# Questions and answers on a binder for a Legionella DUF3144 domain-containing protein

The target is a DUF3144 domain-containing protein from Legionella, and its sequence is: MNATQNDALTAEEYTKAMNFVGQNLLSALQKSVEQLPNPLRSRQLVAQALSAFLTNTIYKQYPDNQDACEYMLDEITKLVKAQLKSIPQPQNA

The starting binder, a small protein of 84 residues, is: SERERLVSKLRFLKEQKKLHILGYDSLIEGAEKAIREVPASEPEKKRALEDYKEELKELKKDFIKFINGLIKKTEEKLEAVDNS

Predicted starting complex, target first:
């Protein structure tokens, strides 16, 4: 999507952009972890790196508004929870 | 100036509102498509996606209330600057 638009953005354009960014983030995370020494390849390290990334992303959007940052974190958390619940469960054990 | 800062913030918030609403509409459309593609043999998958779609609608509603509140507060600060 170009920086300046006279035309309205569409949901299809948004979806394509979101998928492109998501695929690149997933690739970058996988490549970064593969470059670490084996003792540092842990779920805890990845979780901490993602926490720092999310903090930076939220702060850059609302750098002068702590309440807005907290709302955005809560919104993202709710969205992630909703998406996790939408994944089909395996059949009963 | 404070005035210029508030005008830029107001513009930013209105653009963020527009883009965020589009994002929710994109996710809702994706959920609707996924619901239509669920096989009849998987009714629990369909139910989960319908619940997801309803949660997206609630999140969209909550965001609109939140961002309109920020816009209103910014407009009030700008009005106060213009009246001082």
């Amino acid at each position: 999507m170009n920086a300046t638009q006279n035309d309205a953005l569409t949901a299809e354009e948004y979806t394509k952009a979101m998928n492109f960014v998501g695929q690149n983030l997933l690739s970058a995370l996988q490549k970064s972890v593969e470059q670490l020494p084996n003792p540092l390849r842990s779920r805890q390290l990845v979780a901490q790196a993602l926490s720092a990334f999310l903090t930076n992303t939220i702060y850059k959007q609302y750098p002068d508004n702590q309440d807005a940052c907290e709302y955005m974190l809560d919104e993202i958390t709710k969205l992630v929870k909703a998406q996790l619940k939408s994944i089909p469960q395996p059949q009963n054990a | 100036s404070e005035r210029e800062r508030l005008v830029s913030k107001l513009r930013f918030l209105k653009e963020q509102k527009k883009l965020h609403i589009l994002g929710y509409d994109s996710l809702i459309e994706g959920a609707e498509k996924a619901i239509r593609e669920v096989p009849a043999s998987e009714p629990e998958k369909k139910r989960a996606l319908e619940d997801y779609k309803e949660e997206l609608k609630e999140l969209k509603k909550d965001f609109i209330k939140f961002i309109n509140g920020l816009i209103k507060k910014t407009e009030e600060k700008l009005e106060a600057v213009d009246n001082s």

Nothing here was tested in a laboratory: the structures are computed models, and every effect on binding is a model's prediction.

## H20M/G23A/F63M

When comparing with the starting design, could you kindly tell me if the H20M/G23A/F63M version has improved predicted binding to the target?

Result: No, predicted binding declines by a large margin, and the starting design remains the current lead. On the binder's helix 1, H20 lies near the target's M72 and E75, and G23 near its Y14, both only lightly in touch. On helix 2, the backbone of F63 hydrogen-bonds to the target's Y71. The model can't place the variant reliably, so there are no new contacts to explain the drop, and the three substitutions can't be told apart.

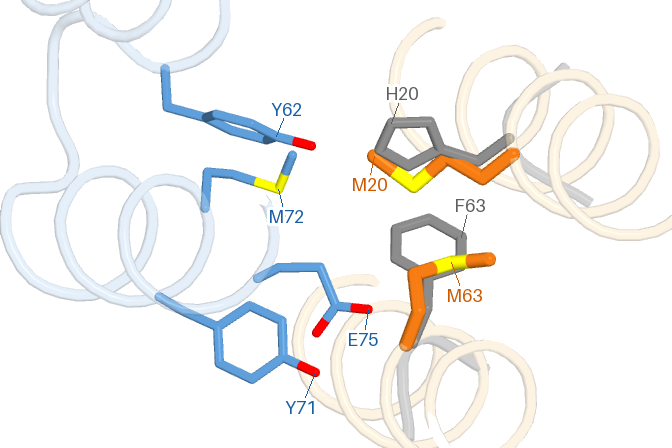
H20M and F63M near target residues Y62, Y71, M72 and E75, with the old side chains gray, the new ones orange and the target's residues blue. Throughout, dashed lines are the polar contacts of just the one model drawn; the description keeps to bonds found in a majority of the models.

## K45N

What's the likely effect of K45N on the current lead?

Result: Likely a gain in binding, by the model's estimate, so N45 is carried forward. Position 45 is on the binder's helix 2, where K45 rests against the target's P88. N45 keeps that contact and adds a hydrogen bond from its side chain to the backbone of the target's Q89. A plausible reason is that a short, polar amide suits this loop better than a long, charged chain.

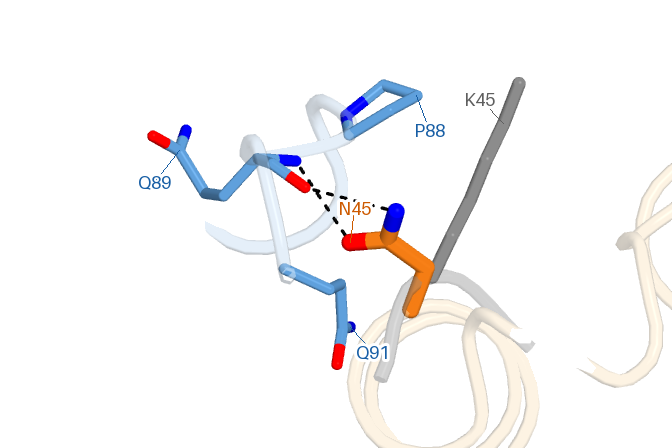
K45N beside target residues P88, Q89 and Q91.

## S26V/L59F

I'd be much obliged if you could tell me whether S26V/L59F improves the predicted affinity of the current lead for the target.

Result: No, predicted affinity is steady, and the lead is unchanged. On helix 1, S26 sits against the target's A11 and Y14 and hydrogen-bonds to T15. V26 keeps the first two contacts but, having no polar group, loses the bond. On helix 2, F59 still covers the target's K78 and L79 and reaches A82 as well, while the binder's E55 lets go of A82. The gains and losses may roughly cancel.

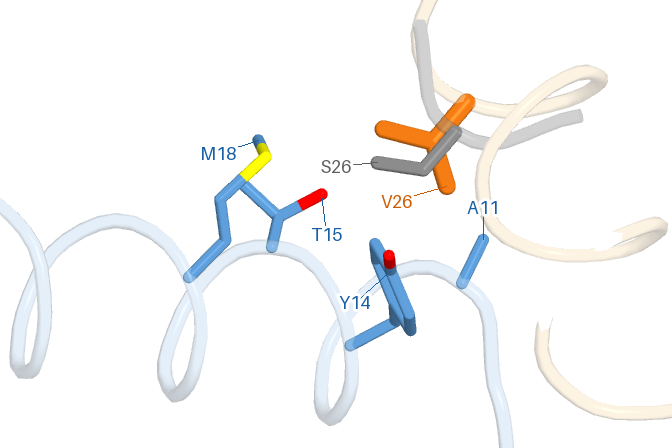
S26V near target residues A11, Y14, T15 and M18.

## E15R

After E15R, is the binder predicted to bind the target more or less avidly than the current lead?

Result: Apparently neither; predicted binding looks unchanged, and E15 stays. This helix 1 residue has no lasting contact with the target. R15 does form a hydrogen bond to the target's Q5, but one polar contact at the margin seems to add little.

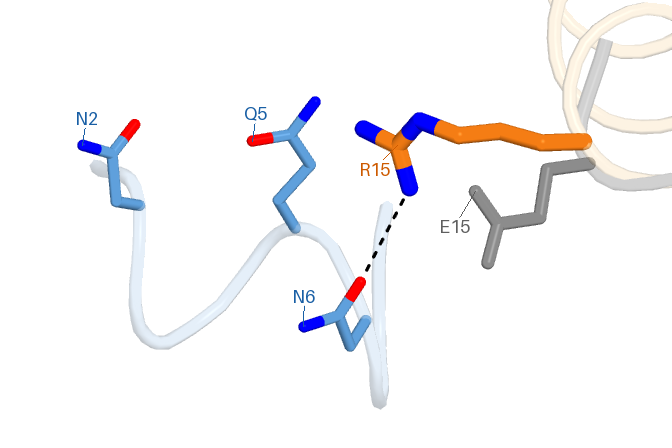
E15R near target residues N2, Q5 and N6.

## A48K/F63Y

When comparing with the current lead, could you kindly tell me if the A48K/F63Y version has improved predicted binding?

Result: Yes, predicted binding improves, and K48 and Y63 both join the lead. On helix 2, A48 only grazes the target's K85. K48 reaches further, to S86, I87 and Q89 too, though still lightly. Position 63 keeps its backbone hydrogen bond to the target's Y71, and the binder's F66 now also rests on Y62. The longer side chain at 48 may help along this loop, but the two substitutions arrive together and neither can claim the gain.

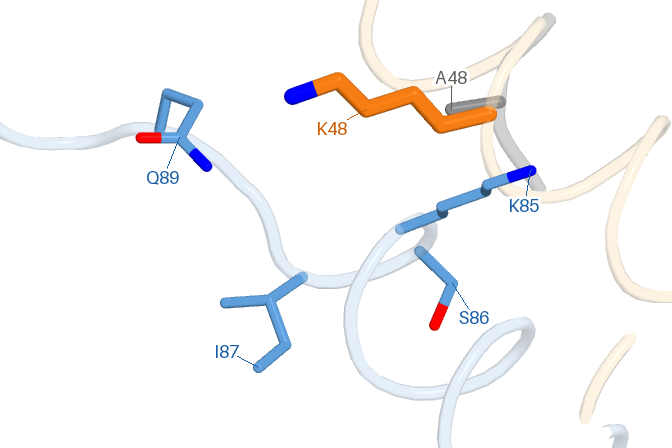
A48K near target residues K85, S86, I87 and Q89.

## E15R, on the new lead

What's the likely effect of E15R now that the current lead carries N45, K48 and Y63?

Result: Likely no real change in predicted binding, so E15 stays again. This time R15 makes no lasting contact with the target at all, and the earlier bond to Q5 is absent. The position seems to lie outside the working interface, where even a reversal of charge matters little.

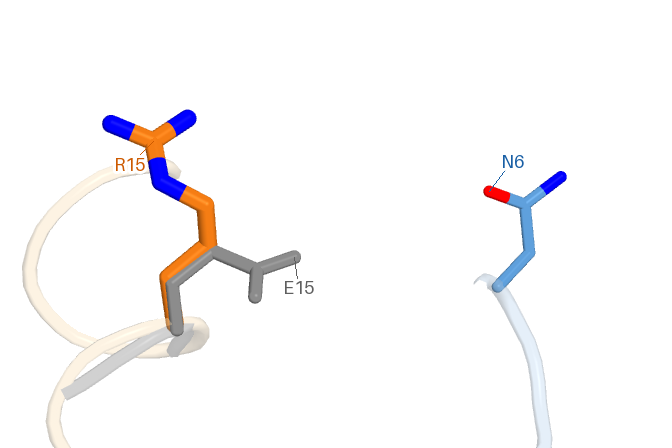
E15R near target residue N6.

## S8A

I'd be much obliged if you could tell me whether S8A improves the predicted affinity of the current lead for the target.

Result: No, predicted affinity is steady, and S8 is kept. Position 8, on helix 1, has no lasting contact with the target as either serine or alanine. Losing a small polar group there probably costs nothing because the target isn't close enough to notice.

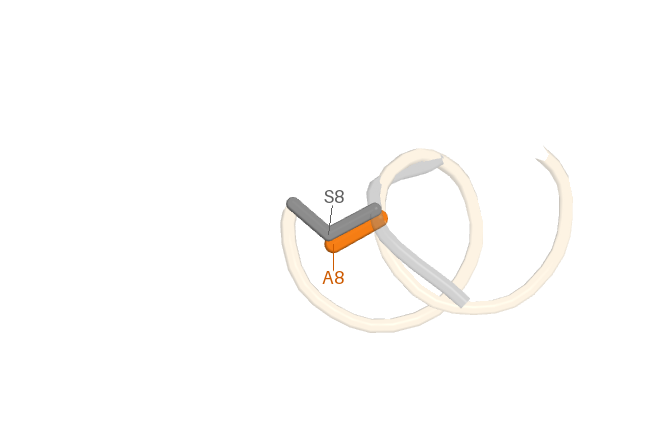
S8A, with no target residue close enough to be drawn.

## Q16L

After Q16L, is the binder predicted to bind the target more or less avidly than the current lead?

Result: Apparently neither; the prediction is level, and Q16 remains. On helix 1, Q16 brushes the target's Q61, whereas the greasier L16 settles against both Q61 and Y62. Elsewhere, the binder's E55 gains a salt bridge with the target's K85, and Y24 no longer rests against E75. The extra contacts don't turn into a predicted gain, and the contacts alone don't say why.

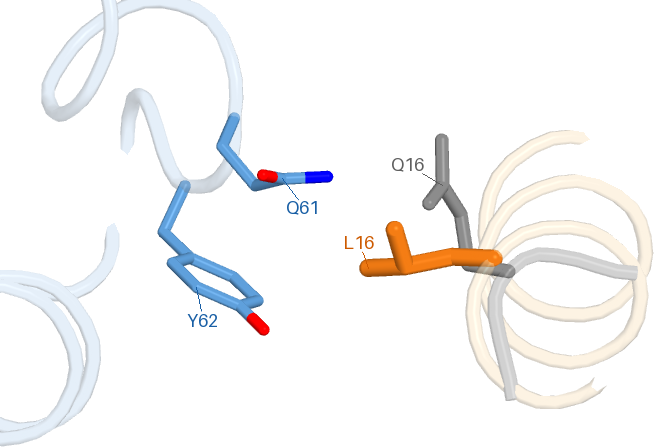
Q16L beside target residues Q61 and Y62.

## G23A/Y52L/Y63F

When comparing with the current lead, could you kindly tell me if the G23A/Y52L/Y63F version has improved predicted binding?

Result: No, predicted binding declines sharply, and the lead is unchanged. On helix 2, Y52 lies against the target's A82, Q83 and S86 and hydrogen-bonds to Q83. L52 keeps the packing but has no hydroxyl, and the bond goes. On helix 1, A23 now presses on the target's Y14, while L27 loses M18. Position 63 keeps its backbone bond to Y71, but F66 loses Y62. The missing bond at 52 may contribute, yet the trio can't be separated.

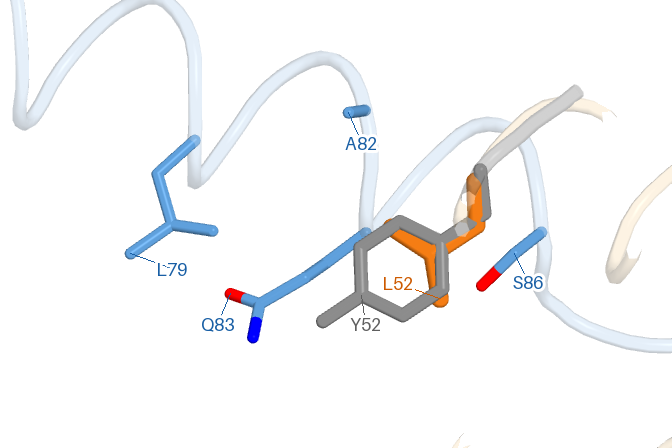
Y52L near target residues L79, A82, Q83 and S86.

## L19N/D62E

What's the likely effect of L19N/D62E on the current lead?

Result: Likely no real change in predicted binding, and neither substitution is adopted. On helix 1, position 19 touches the target's L9 and Y14 only lightly, as leucine or as asparagine. On helix 2, E62 keeps the backbone hydrogen bond to the target's Y71 and adds a salt bridge with K78, as a longer acid can. If that bridge helps, something else appears to offset it.

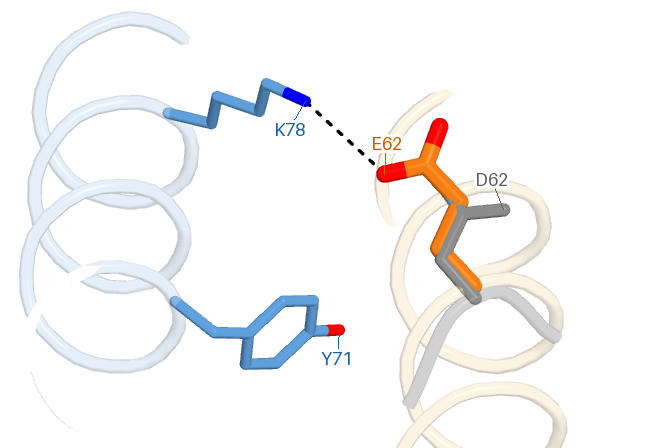
D62E near target residues Y71 and K78.

## F12S/E15N/Y63F

I'd be much obliged if you could tell me whether F12S/E15N/Y63F improves the predicted affinity of the current lead for the target.

Result: No, predicted affinity is steady, and all three positions stay as they were. On helix 1, F12 only skims the target's Q61 and S12 loses even that, while position 15 is out of contact either way. On helix 2, F63 keeps the backbone bond to the target's Y71, and the binder's H20 now rests on E75. With so little contact at stake, a level result is unsurprising.

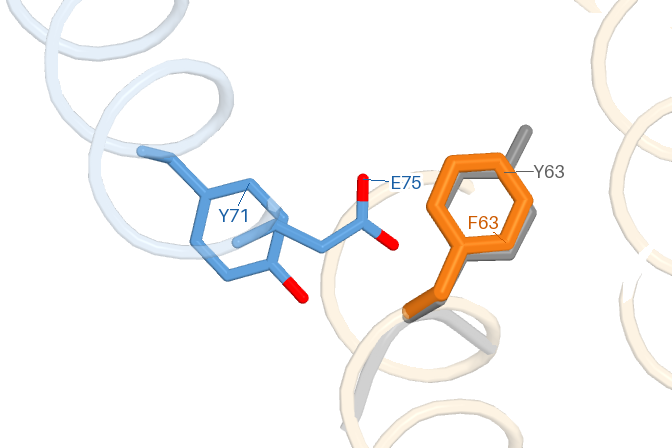
Y63F near target residues Y71 and E75.

## K18Q/Y24V

After K18Q/Y24V, is the binder predicted to bind the target more or less avidly than the current lead?

Result: Much less avidly, according to the model, so K18 and Y24 stay. On helix 1, Y24 both lies against the target's E75 and hydrogen-bonds to it. V24, smaller and without a hydroxyl, does neither. K18 only lightly touches the target's D7, and Q18 loses that touch. S26 also loses its bond to T15, though E55 gains a salt bridge with K85. The loss at 24 looks the likelier cause, but this pair doesn't isolate it.

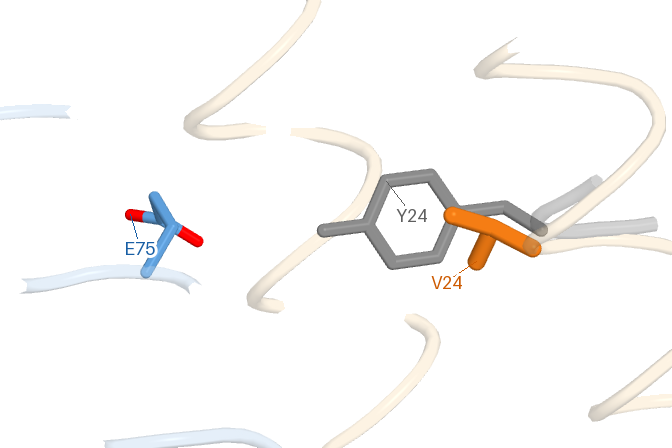
Y24V near target residue E75.

## L27Y/N45K/L59S

When comparing with the current lead, could you kindly tell me if the L27Y/N45K/L59S version has improved predicted binding?

Result: No, predicted binding declines by a large margin, and the lead stands. In the lead, L27 on helix 1 packs against the target's M18 and L79, L59 on helix 2 covers K78 and L79, and N45 sits on P88. The model finds no reliable placement for the variant, so its contacts can't be read. Putting a small polar serine where L59 meets L79 may hurt, but the blame can't be assigned.

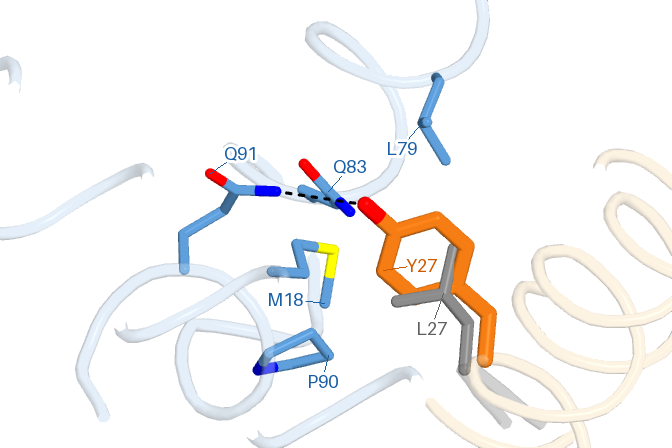
L27Y near target residues M18, L79, Q83, P90 and Q91.

## S26A/E29M/L49F

What's the likely effect of S26A/E29M/L49F on the current lead?

Result: Likely a gain in binding, the model suggests, and A26, M29 and F49 all join the lead. On helix 1, A26 gives up hydrogen bonds to the target's T15 and the backbone of A11 but still packs on A11 and Y14. M29 settles on A11, which E29 merely grazed. On helix 2, F49 reaches P88, where L49 only brushed S86. E55 gains a salt bridge with K85, and Y24 loses its packing on E75. Added nonpolar contact may outweigh the lost bonds, though the three aren't tested apart.

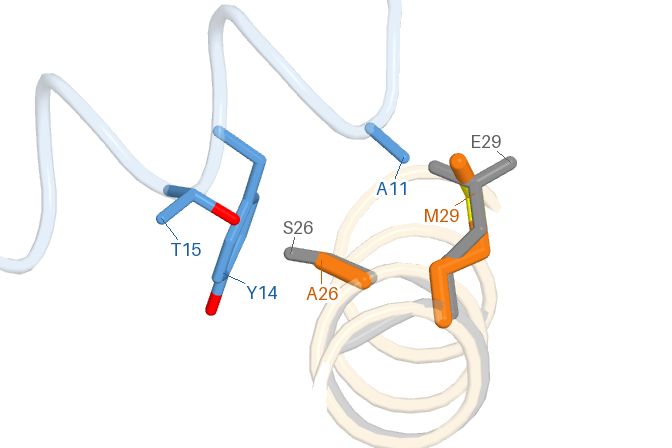
S26A and E29M near target residues A11, Y14 and T15.

## N45E

I'd be much obliged if you could tell me whether N45E improves the predicted affinity of the current lead for the target.

Result: No, predicted affinity drops, and N45 is kept. E45 still rests on the target's P88 but loses the hydrogen bond to the backbone of Q89. Nearby binder residues loosen as well: E42 leaves Q91, K48 loses its bond to the backbone of I87, and F49 leaves P88. A negative charge seems to suit this loop less well than a neutral amide.

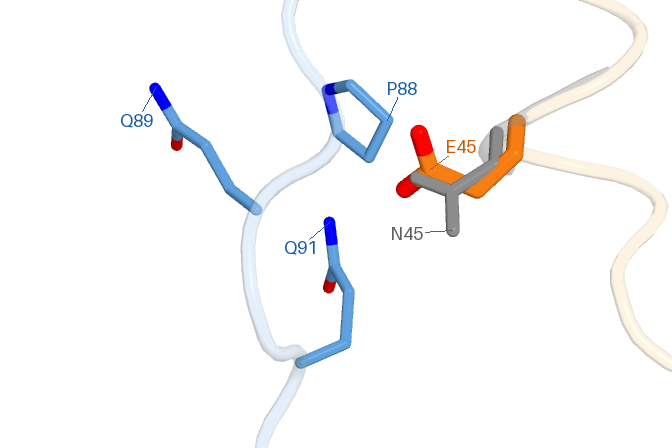
N45E beside target residues P88, Q89 and Q91.

## L19M

After L19M, is the binder predicted to bind the target more or less avidly than the current lead?

Result: Apparently neither; predicted binding looks unchanged, and L19 stays. On helix 1, L19 packs on the target's Y14, and M19 covers L9 as well. Y24 also regains its packing on E75. Since both side chains are nonpolar and similar in size, the swap is probably close to neutral.

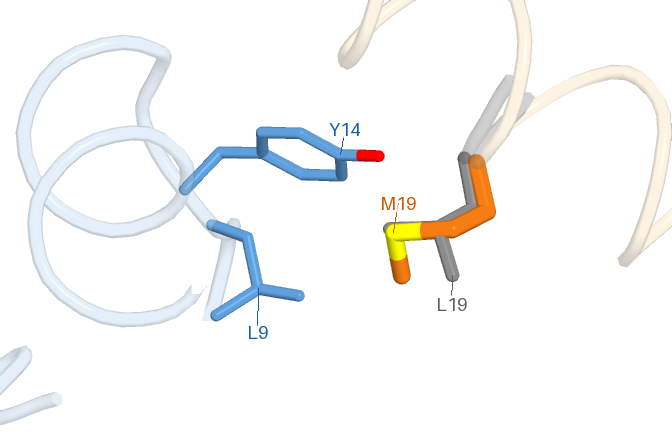
L19M near target residues L9 and Y14.

## L22N/F66I

When comparing with the current lead, could you kindly tell me if the L22N/F66I version has improved predicted binding?

Result: No, predicted binding falls a long way, and both substitutions are dropped. On helix 1, L22 packs on the target's L9, T10, A11 and Y14, and polar N22 holds none of them. On helix 2, F66 covers Y62, A68 and Y71, while the smaller I66 keeps only Y71. L19, D62 and L70 lose contacts too. Lost nonpolar contact is the probable reason, with the two shares unknown.

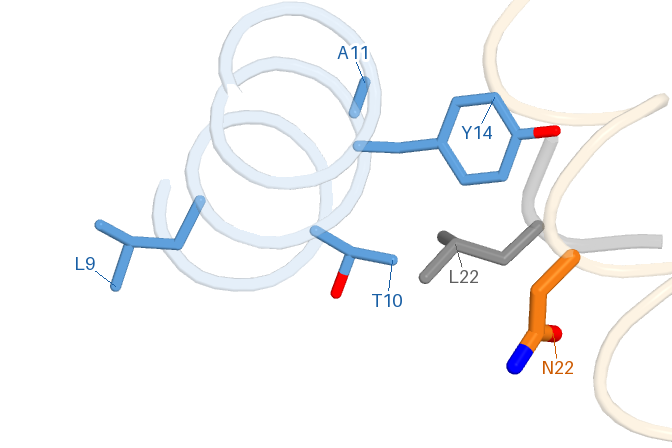
L22N near target residues L9, T10, A11 and Y14.

## The final design

The best design overall is the starting binder with S26A, E29M, K45N, A48K, L49F and F63Y, and it is predicted to bind far better than the start: SERERLVSKLRFLKEQKKLHILGYDALIMGAEKAIREVPASEPENKRKFEDYKEELKELKKDYIKFINGLIKKTEEKLEAVDNS

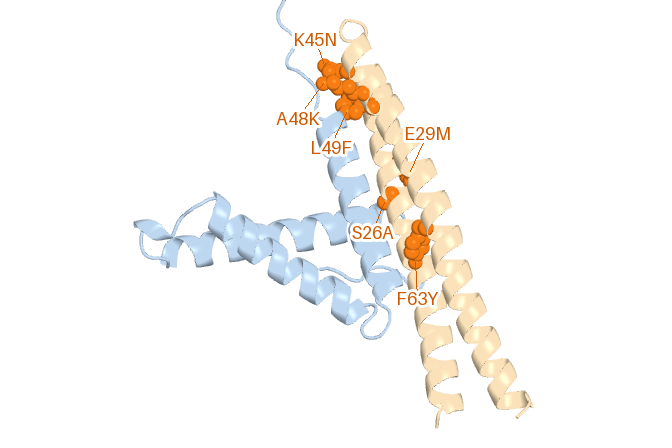
The whole final complex, with the target pale blue, the binder pale orange and the side chains that differ from the start shown as orange spheres.

## What does this target want from a binder?

The predictions favor two helices that share the work. Helix 1 offers nonpolar side chains: L22 over the target's L9 to Y14 stretch, A26 and M29 by A11, and L27 against M18 and L79. Y24 adds a hydrogen bond to E75. On helix 2, L59 covers K78 and L79, Y52 packs and hydrogen-bonds near Q83, and F66 fills the space around Y62, A68 and Y71.

The clearest single lesson is at position 45, beside the P88 and Q89 loop. Tested alone, asparagine is predicted to beat lysine, and glutamate to do worse than asparagine. Nearby, K48 and F49 appear in improved variants, but always with other substitutions.

The predictions advise against polar or shrunken side chains at 22, 24, 59 and 66, and against losing the hydroxyl at 52, although each of those warnings comes from a combined variant. Phenylalanine at 59 does look tolerable. G23A appears only in variants that fall far behind, again never alone. Positions 8, 15 and 16 seem to offer little to gain, and 19 accepts methionine readily.